Client: My target is a Fis family transcriptional regulator from an unclassified Caballeronia, possibly a single domain: MASHHDDFMAQARGVMADAYRCHARNQELSTRTRLRAAFESIYLLLLVIAGKDDSRLVPQDIDVNLIGDMLRVLRATPRDVDALIGLAQWLMQDETPETPPLSVAAALALVDRLRLFAAYHLRSS

My starting minibinder is: MTRPLTPDEQAYLRALVEVAKREFKRRLERAPGGGYDPRERAQVREEMLENIDRQALAFVEAQRRR

Predicted starting complex, target first:
Amino acid sequence: MASHHDDFMAQARGVMADAYRCHARNQELSTRTRLRAAFESIYLLLLVIAGKDDSRLVPQDIDVNLIGDMLRVLRATPRDVDALIGLAQWLMQDETPETPPLSVAAALALVDRLRLFAAYHLRSS
Amino acid sequence: MTRPLTPDEQAYLRALVEVAKREFKRRLERAPGGGYDPRERAQVREEMLENIDRQALAFVEAQRRR
């Protein structure tokens, strides 16, 4: 029962991650919206990898320590870790500055690399 | 060639979509840092709900492994 629920939630988050990735590729949306979607597309997979079940208590804050820990599990480069954490911190600001830490193109490339590592990790489980 | 979904597959798809859309709506409402561009919020909501439908169906189709 609980095991099926946990697997189902992981699948739902995977679906959401794929949906966010499609959203991030939509060139008609603003840079801020595309960067948020790109971030969400990988962050949800990190929650799955960490085994966090927060469907009832969806975190209001982005967990930067979780990002660091899970990207080390995925063997991401220090540069990619810094980039994703920088993006997360930029997105957490109440009035997001116009100058993001990454271009949309760089964020999509980062996300695609990290999603491949995440998919490999989840398939191995 | 995609065959029609069985009743069990249809029920699974509906449940998957429901849970994914519910979590998306909660995250959209509670996004830190003010969330998305306010002028795009309605468009973001609409497009993500459609994307969730498509990606959920694609996931179910992939799981069938015909």

Where does it sit?

Consultant: Its two helices lie along a helical stretch of the target from Phe8 to His23, while their connecting loop and its flanks reach the target's Ser30, Thr33, Arg36 and Gln60. All structures and binding effects here are computational predictions, with no experimental measurements behind them.

Client: For the first round, is it worth changing the binder's arginine 30 to leucine, methionine 48 to tryptophan and asparagine 51 to tryptophan?

Consultant: Probably not; binding is predicted to fall sharply. Leu30 still touches target Gln60, but Trp48 leaves target Ala19, and Trp51 loses the asparagine's hydrogen bond to that residue's backbone. The binder shifts, perhaps crowded by two large rings, though no single mutation can be blamed.

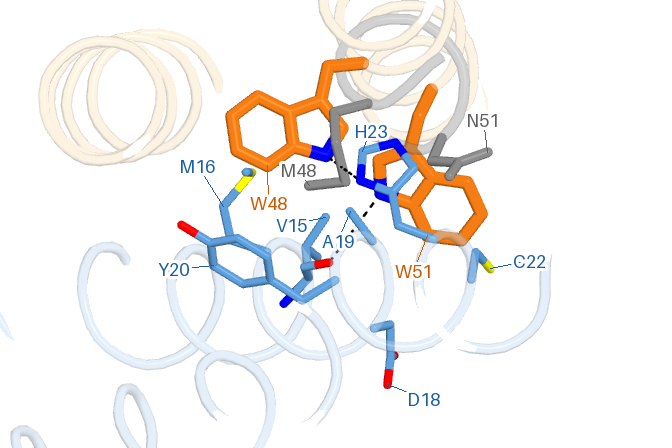
Methionine 48 and asparagine 51 to tryptophan near target Ala19, Tyr20 and His23, with old side chains gray, new ones orange and target residues blue. The close-ups each come from a single predicted structure, whose polar contacts are dashed; only those that persist from model to model count as bonds in the text.

Client: Does leucine 16 to alanine leave affinity intact?

Consultant: No, predicted affinity drops. In the binder's first helix, Leu16 covers target Phe8, Gln11, Ala12 and Val15. Alanine reaches only Phe8, probably leaving this largely hydrophobic patch underfilled.

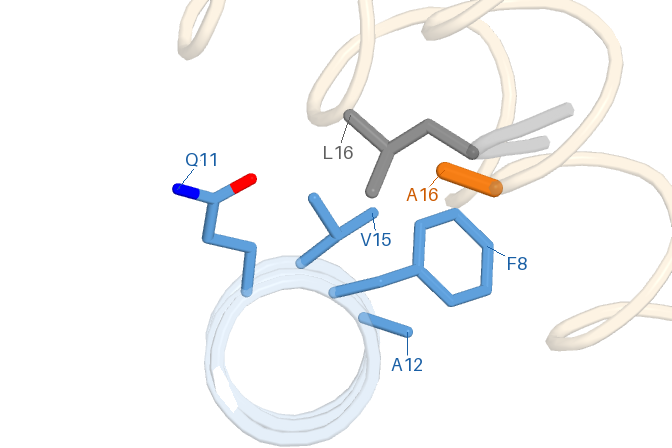
Leucine 16 to alanine beside target Phe8, Gln11, Ala12 and Val15.

Client: Is glutamate 40 to glutamine predicted to strengthen or weaken binding?

Consultant: To weaken it greatly, with no reliable pose emerging. From the second helix, the binder's Glu40 hydrogen-bonds to target Thr33 and to Ser30, including its backbone. Glutamine is similar in size, so the charged carboxylate, accepting bonds through both oxygens, probably matters.

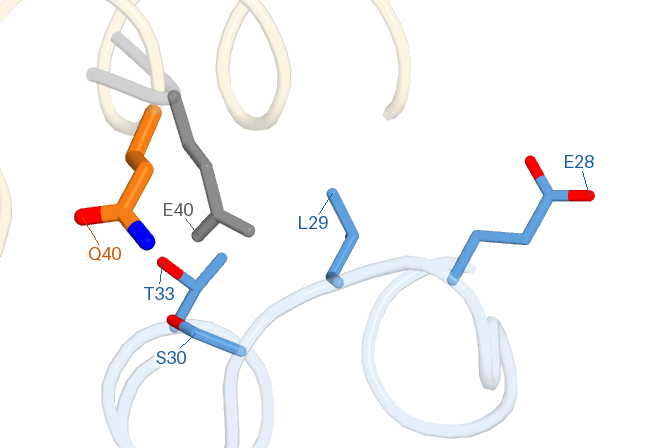
Glutamate 40 to glutamine, laid onto the parent's pose near target Ser30 and Thr33.

Client: After alanine 20 to isoleucine, glutamine 55 to alanine and phenylalanine 59 to tyrosine, does binding go down?

Consultant: No, it is predicted to go up, and this becomes the parent. The binder's Ala20 only grazes the target, whereas Ile20 rests against target Ala12, Val15 and Met16. Ala55 keeps the contacts with target Asp18 and Ala19, and Tyr59 adds a hydrogen bond to target Gln11. Better hydrophobic filling is plausible, but the three mutations share the credit.

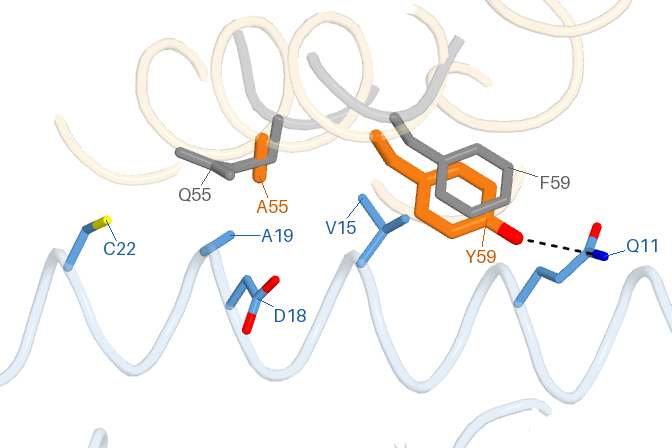
Glutamine 55 to alanine and phenylalanine 59 to tyrosine near target Gln11, Val15, Asp18 and Ala19.

Client: I'm thinking about methionine 48 to valine. Worth it?

Consultant: Probably not; a large loss is predicted, and the binder cannot be placed with confidence. Its Met48 lies against target Ala19, Tyr20 and His23. Short, branched valine probably lacks the reach and flexibility to follow that surface.

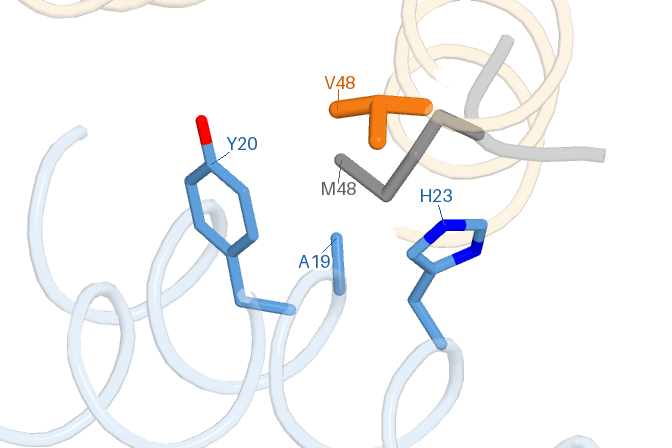
Methionine 48 to valine beside target Ala19, Tyr20 and His23.

Client: Does affinity survive alanine 56 to asparagine?

Consultant: No, predicted affinity falls steeply, again without a trustworthy pose. The binder's Ala56 only brushes target Val15, so lost contacts explain little. A larger, polar group may simply not fit there.

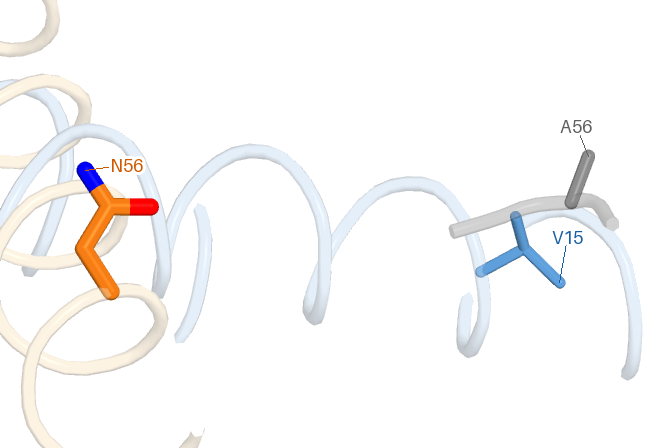
Alanine 56 to asparagine, laid onto the parent's pose near target Val15.

Client: Would valine 19 to isoleucine, glutamate 23 to aspartate and tyrosine 36 to phenylalanine strengthen or weaken binding?

Consultant: They are predicted to weaken it. In the binder's loop, Phe36 adds contacts with target Tyr20 and Ala37. However, position 19 lets go of target Phe8, the shorter Asp23 leaves target Met16, and both scarcely reach target Leu57. The pose shifts, suggesting that first-helix losses outweigh the loop's gains.

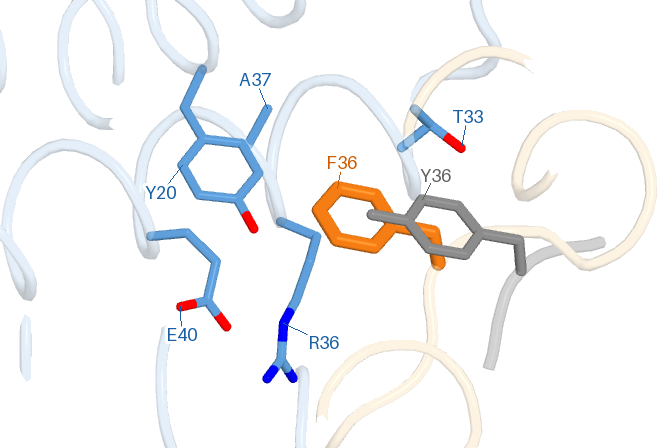
Tyrosine 36 to phenylalanine among target Tyr20, Thr33, Arg36 and Ala37.

Client: With glutamate 47 to histidine, is binding going down?

Consultant: No, predicted binding rises, and this is the new parent. The binder's Glu47 hydrogen-bonds to target Asn26. His47 bonds to both Asn26 and target His23 and lies against them, probably because its ring combines polar nitrogens with a flat packing surface.

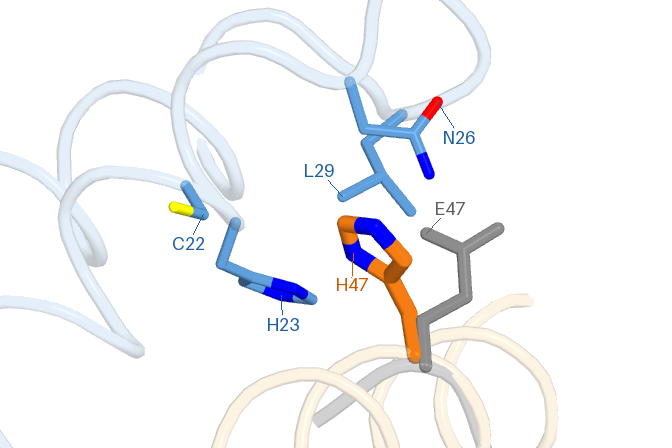
Glutamate 47 to histidine beside target His23 and Asn26.

Client: Is taking tyrosine 59 back to phenylalanine worthwhile?

Consultant: Not for binding; little change is expected, so the parent keeps tyrosine. The ring still contacts target Gln11 and Val15 but loses its hydrogen bond to Gln11. That bond seems dispensable, although new ones from binder Arg26 to target Val58 and Gln60 may compensate.

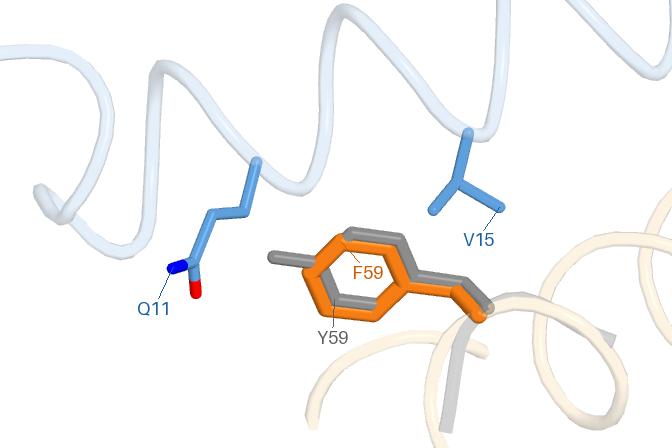
Tyrosine 59 to phenylalanine beside target Gln11 and Val15.

Client: Does isoleucine 20 to phenylalanine preserve affinity?

Consultant: No, a large drop is predicted. The binder's Phe20 trades target Ala12 and Val15 for Met9, Leu57 and Val58. The pose shifts, pulling binder Tyr12 and Ala15 off target Phe8. The ring is probably too bulky for isoleucine's space.

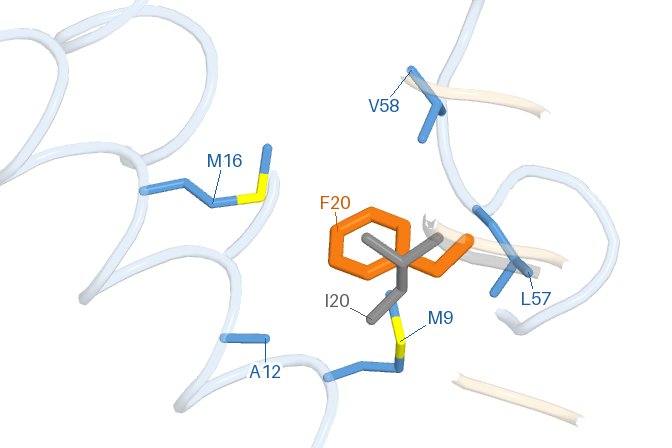
Isoleucine 20 to phenylalanine near target Met9, Met16, Leu57 and Val58, with the old binder laid onto the new pose.

Client: Stronger or weaker with arginine 26 to glutamate, glycine 33 to histidine and asparagine 51 to tyrosine?

Consultant: Weaker, by prediction. Glu26 removes a like-charge pairing with target Arg56, but also the contact. His33, like glycine, only skims the target around Met92. Tyr51 swaps the bond to target Ala19's backbone for one to target Asn26, while binder His47 loses its bond to target His23. Any of these mutations could be responsible.

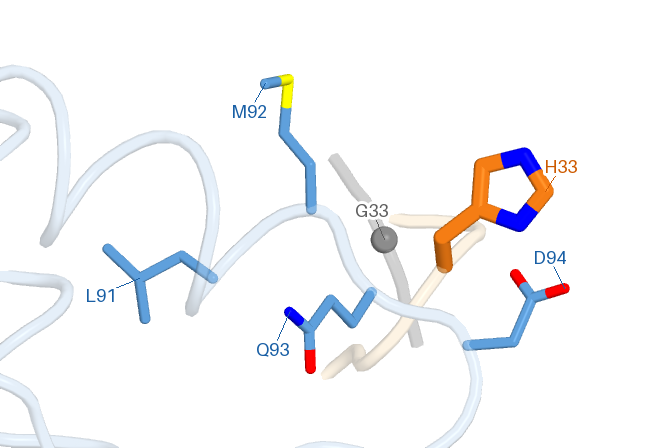
Glycine 33 to histidine near target Leu91, Met92 and Gln93.

Client: After isoleucine 20 to leucine, does binding decline?

Consultant: Yes, it is predicted to decline sharply. Binder Leu20 merely grazes target Ala12 and Met16, loses Val15, and the pose shifts as with phenylalanine. Leucine and isoleucine are the same size, so where the side chain branches appears to matter.

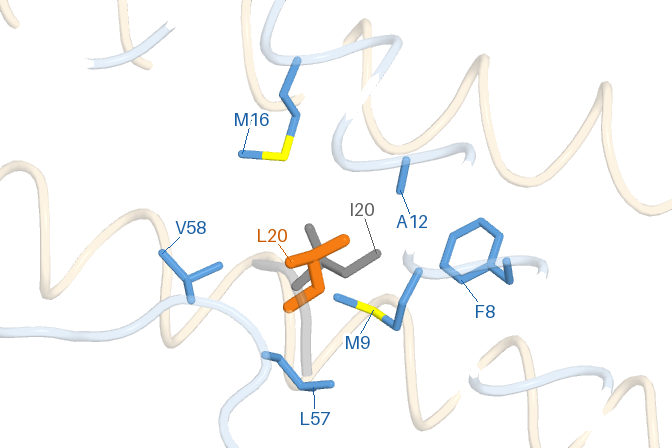
Isoleucine 20 to leucine near target Phe8, Ala12 and Met16, with the old binder laid onto the new pose.

Client: Is tyrosine 12 to arginine worth trying?

Consultant: Probably not; binding is predicted to be much weaker. The binder's Tyr12 leans on target Phe8 and hydrogen-bonds to target Gln11. Arginine does neither, ending up against target Ile85 as the binder moves. The aromatic pairing may help hold this end in place.

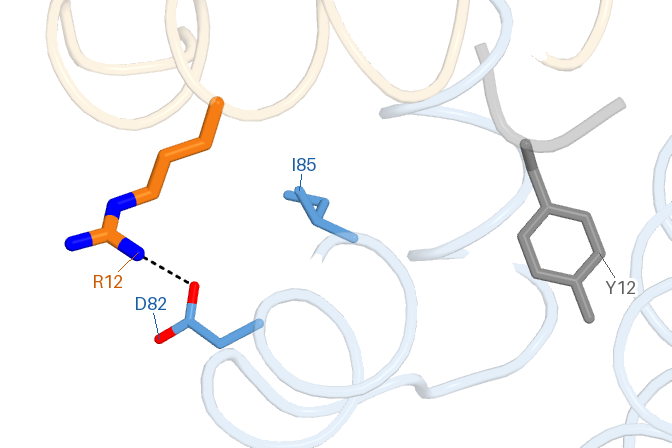
Tyrosine 12 to arginine near target Asp82 and Ile85, with the old binder laid onto the new pose.

Client: Do tyrosine 12 to valine, leucine 16 to tyrosine and isoleucine 52 to alanine leave affinity intact?

Consultant: No, predicted affinity drops a long way and the pose changes. Val12 has no stable target contact, Tyr16 keeps target Phe8 but loses Ala12, and position 52 is peripheral either way. This fits a need for the ring at 12, without isolating it.

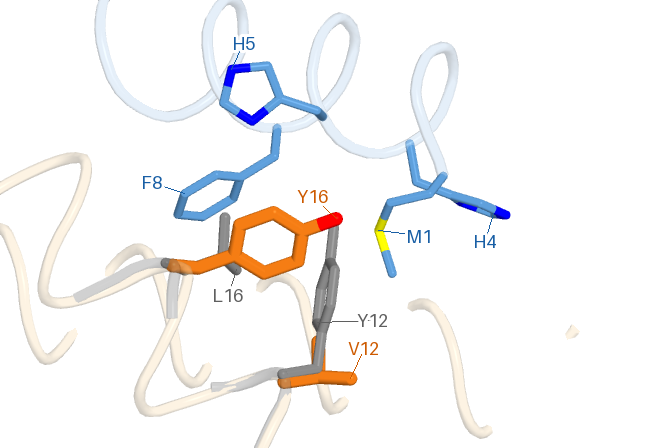
Leucine 16 to tyrosine and tyrosine 12 to valine near target His4, His5 and Phe8, with the old binder laid onto the new pose.

Client: Which way does binding move with valine 19 to glutamate, alanine 31 to arginine and glutamine 43 to lysine?

Consultant: It is predicted to weaken greatly. Glu19 abandons target Phe8 and Leu57, and Lys43 leaves target Leu29. In the shifted pose, Arg31 exchanges contact with target Arg36 for a bond to target Asp94's backbone. Putting a charge into the hydrophobic contact at 19 is one likely cause.

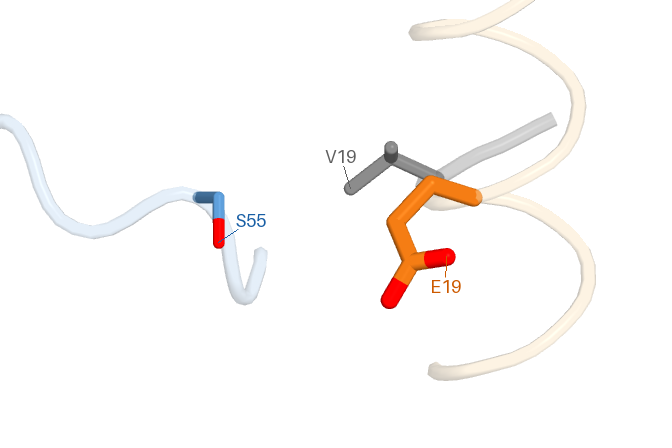
Valine 19 to glutamate near target Ser55, with the old binder laid onto the new pose.

Client: Does binding go down after leucine 16 to phenylalanine?

Consultant: Yes, the prediction goes down. In this parent, Leu16 touches target Phe8 and Ala12, and phenylalanine adds Gln11 and Val15, so the contacts don't explain the loss. Since alanine also fares worse, an intermediate size may fit best.

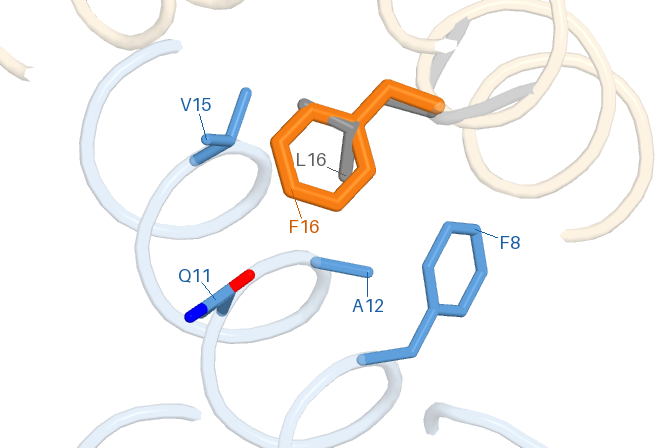
Leucine 16 to phenylalanine beside target Phe8, Gln11, Ala12 and Val15.

Client: What about arginine 65 to glycine? Worth it?

Consultant: Not for binding; essentially no change is expected, and the parent stays. Near the binder's C-terminus, neither residue makes lasting contact with the target.

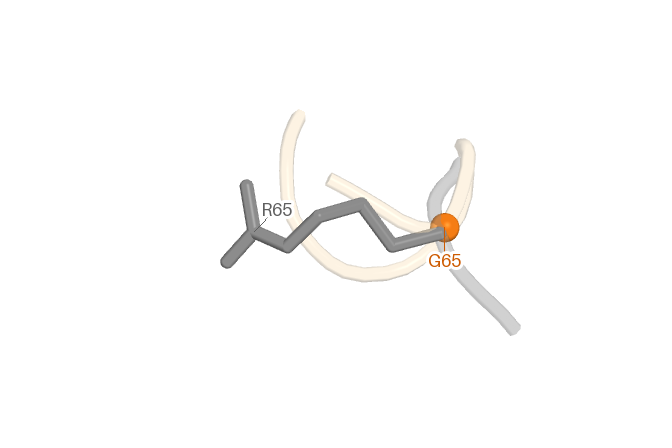
Arginine 65 to glycine, with no target residue close enough to draw.

Client: Does affinity hold with alanine 15 to tyrosine, leucine 16 to phenylalanine and tyrosine 59 to valine?

Consultant: No, it is predicted to drop. Tyr15 touches only target Phe8, as alanine does, and Phe16 again spreads to target Gln11 and Val15. Val59 and binder Tyr12 both end up without hydrogen bonds to Gln11. Phe16 is unfavorable alone, so the other mutations' effects remain unclear.

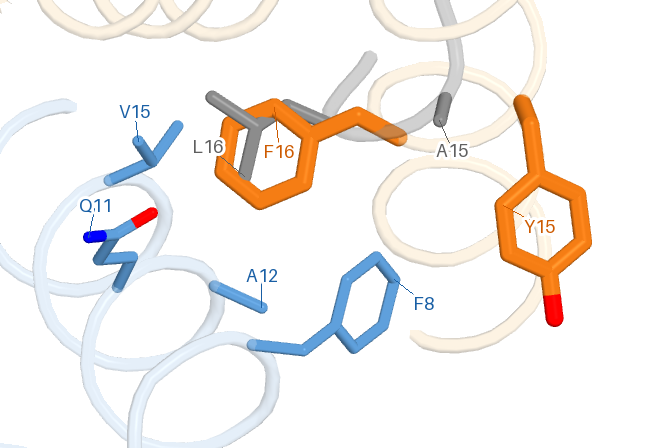
Leucine 16 to phenylalanine and alanine 15 to tyrosine near target Phe8, Gln11, Ala12 and Val15.

Client: Do proline 32 to glutamine, histidine 47 to threonine and methionine 48 to leucine strengthen or weaken binding?

Consultant: They are predicted to weaken it severely, with a displaced pose. Gln32 loses the proline's contacts with target Arg36 and Ile62, Thr47 forfeits the bonds to target His23 and Asn26, and Leu48 misses target Ala19. The loop and second helix both seem to loosen.

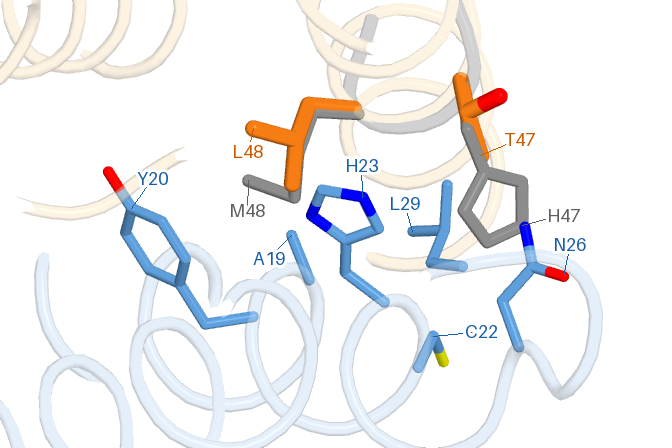
Methionine 48 to leucine and histidine 47 to threonine near target Ala19, Tyr20, His23 and Asn26.

Client: Which design comes out best overall?

Consultant: The one carrying Ile20, His47, Ala55 and Tyr59, with a confidently modelled interface and predicted binding far better than at the start: MTRPLTPDEQAYLRALVEVIKREFKRRLERAPGGGYDPRERAQVREHMLENIDRAALAYVEAQRRR

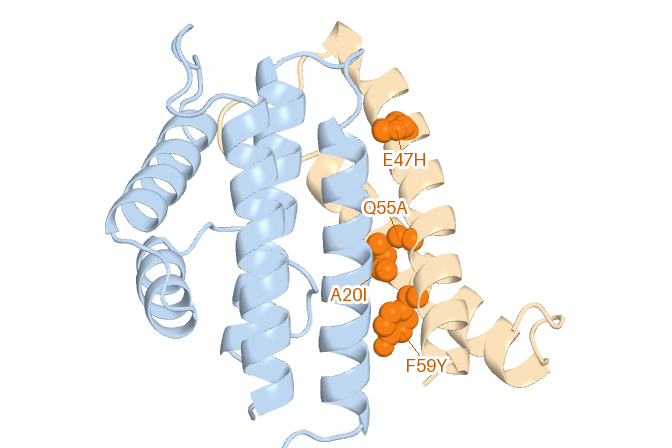
The final complex, with the target pale blue, the binder pale orange and side chains that differ from the start as orange spheres.

Client: So what does this target want from a binder?

Consultant: The predictions favor closely fitted hydrophobic side chains along the target's Phe8 to Met16 face: on the binder, tyrosine at 12, leucine at 16, isoleucine at 20 and, less certainly, valine at 19. Around target Ala19 to Asn26, they favor flexible Met48 and hydrogen-bonding His47, while binder Glu40 supplies a carboxylate for target Ser30 and Thr33. Binder position 59 accepts tyrosine or phenylalanine, and 65 seems to matter little.

They argue against shrinking or enlarging the binder's Leu16, swapping Ile20 for leucine or phenylalanine, shortening Met48, neutralizing Glu40 or putting asparagine at 56. Even similar side chains can be poor substitutes here, and extra contacts alone do not ensure better predicted binding.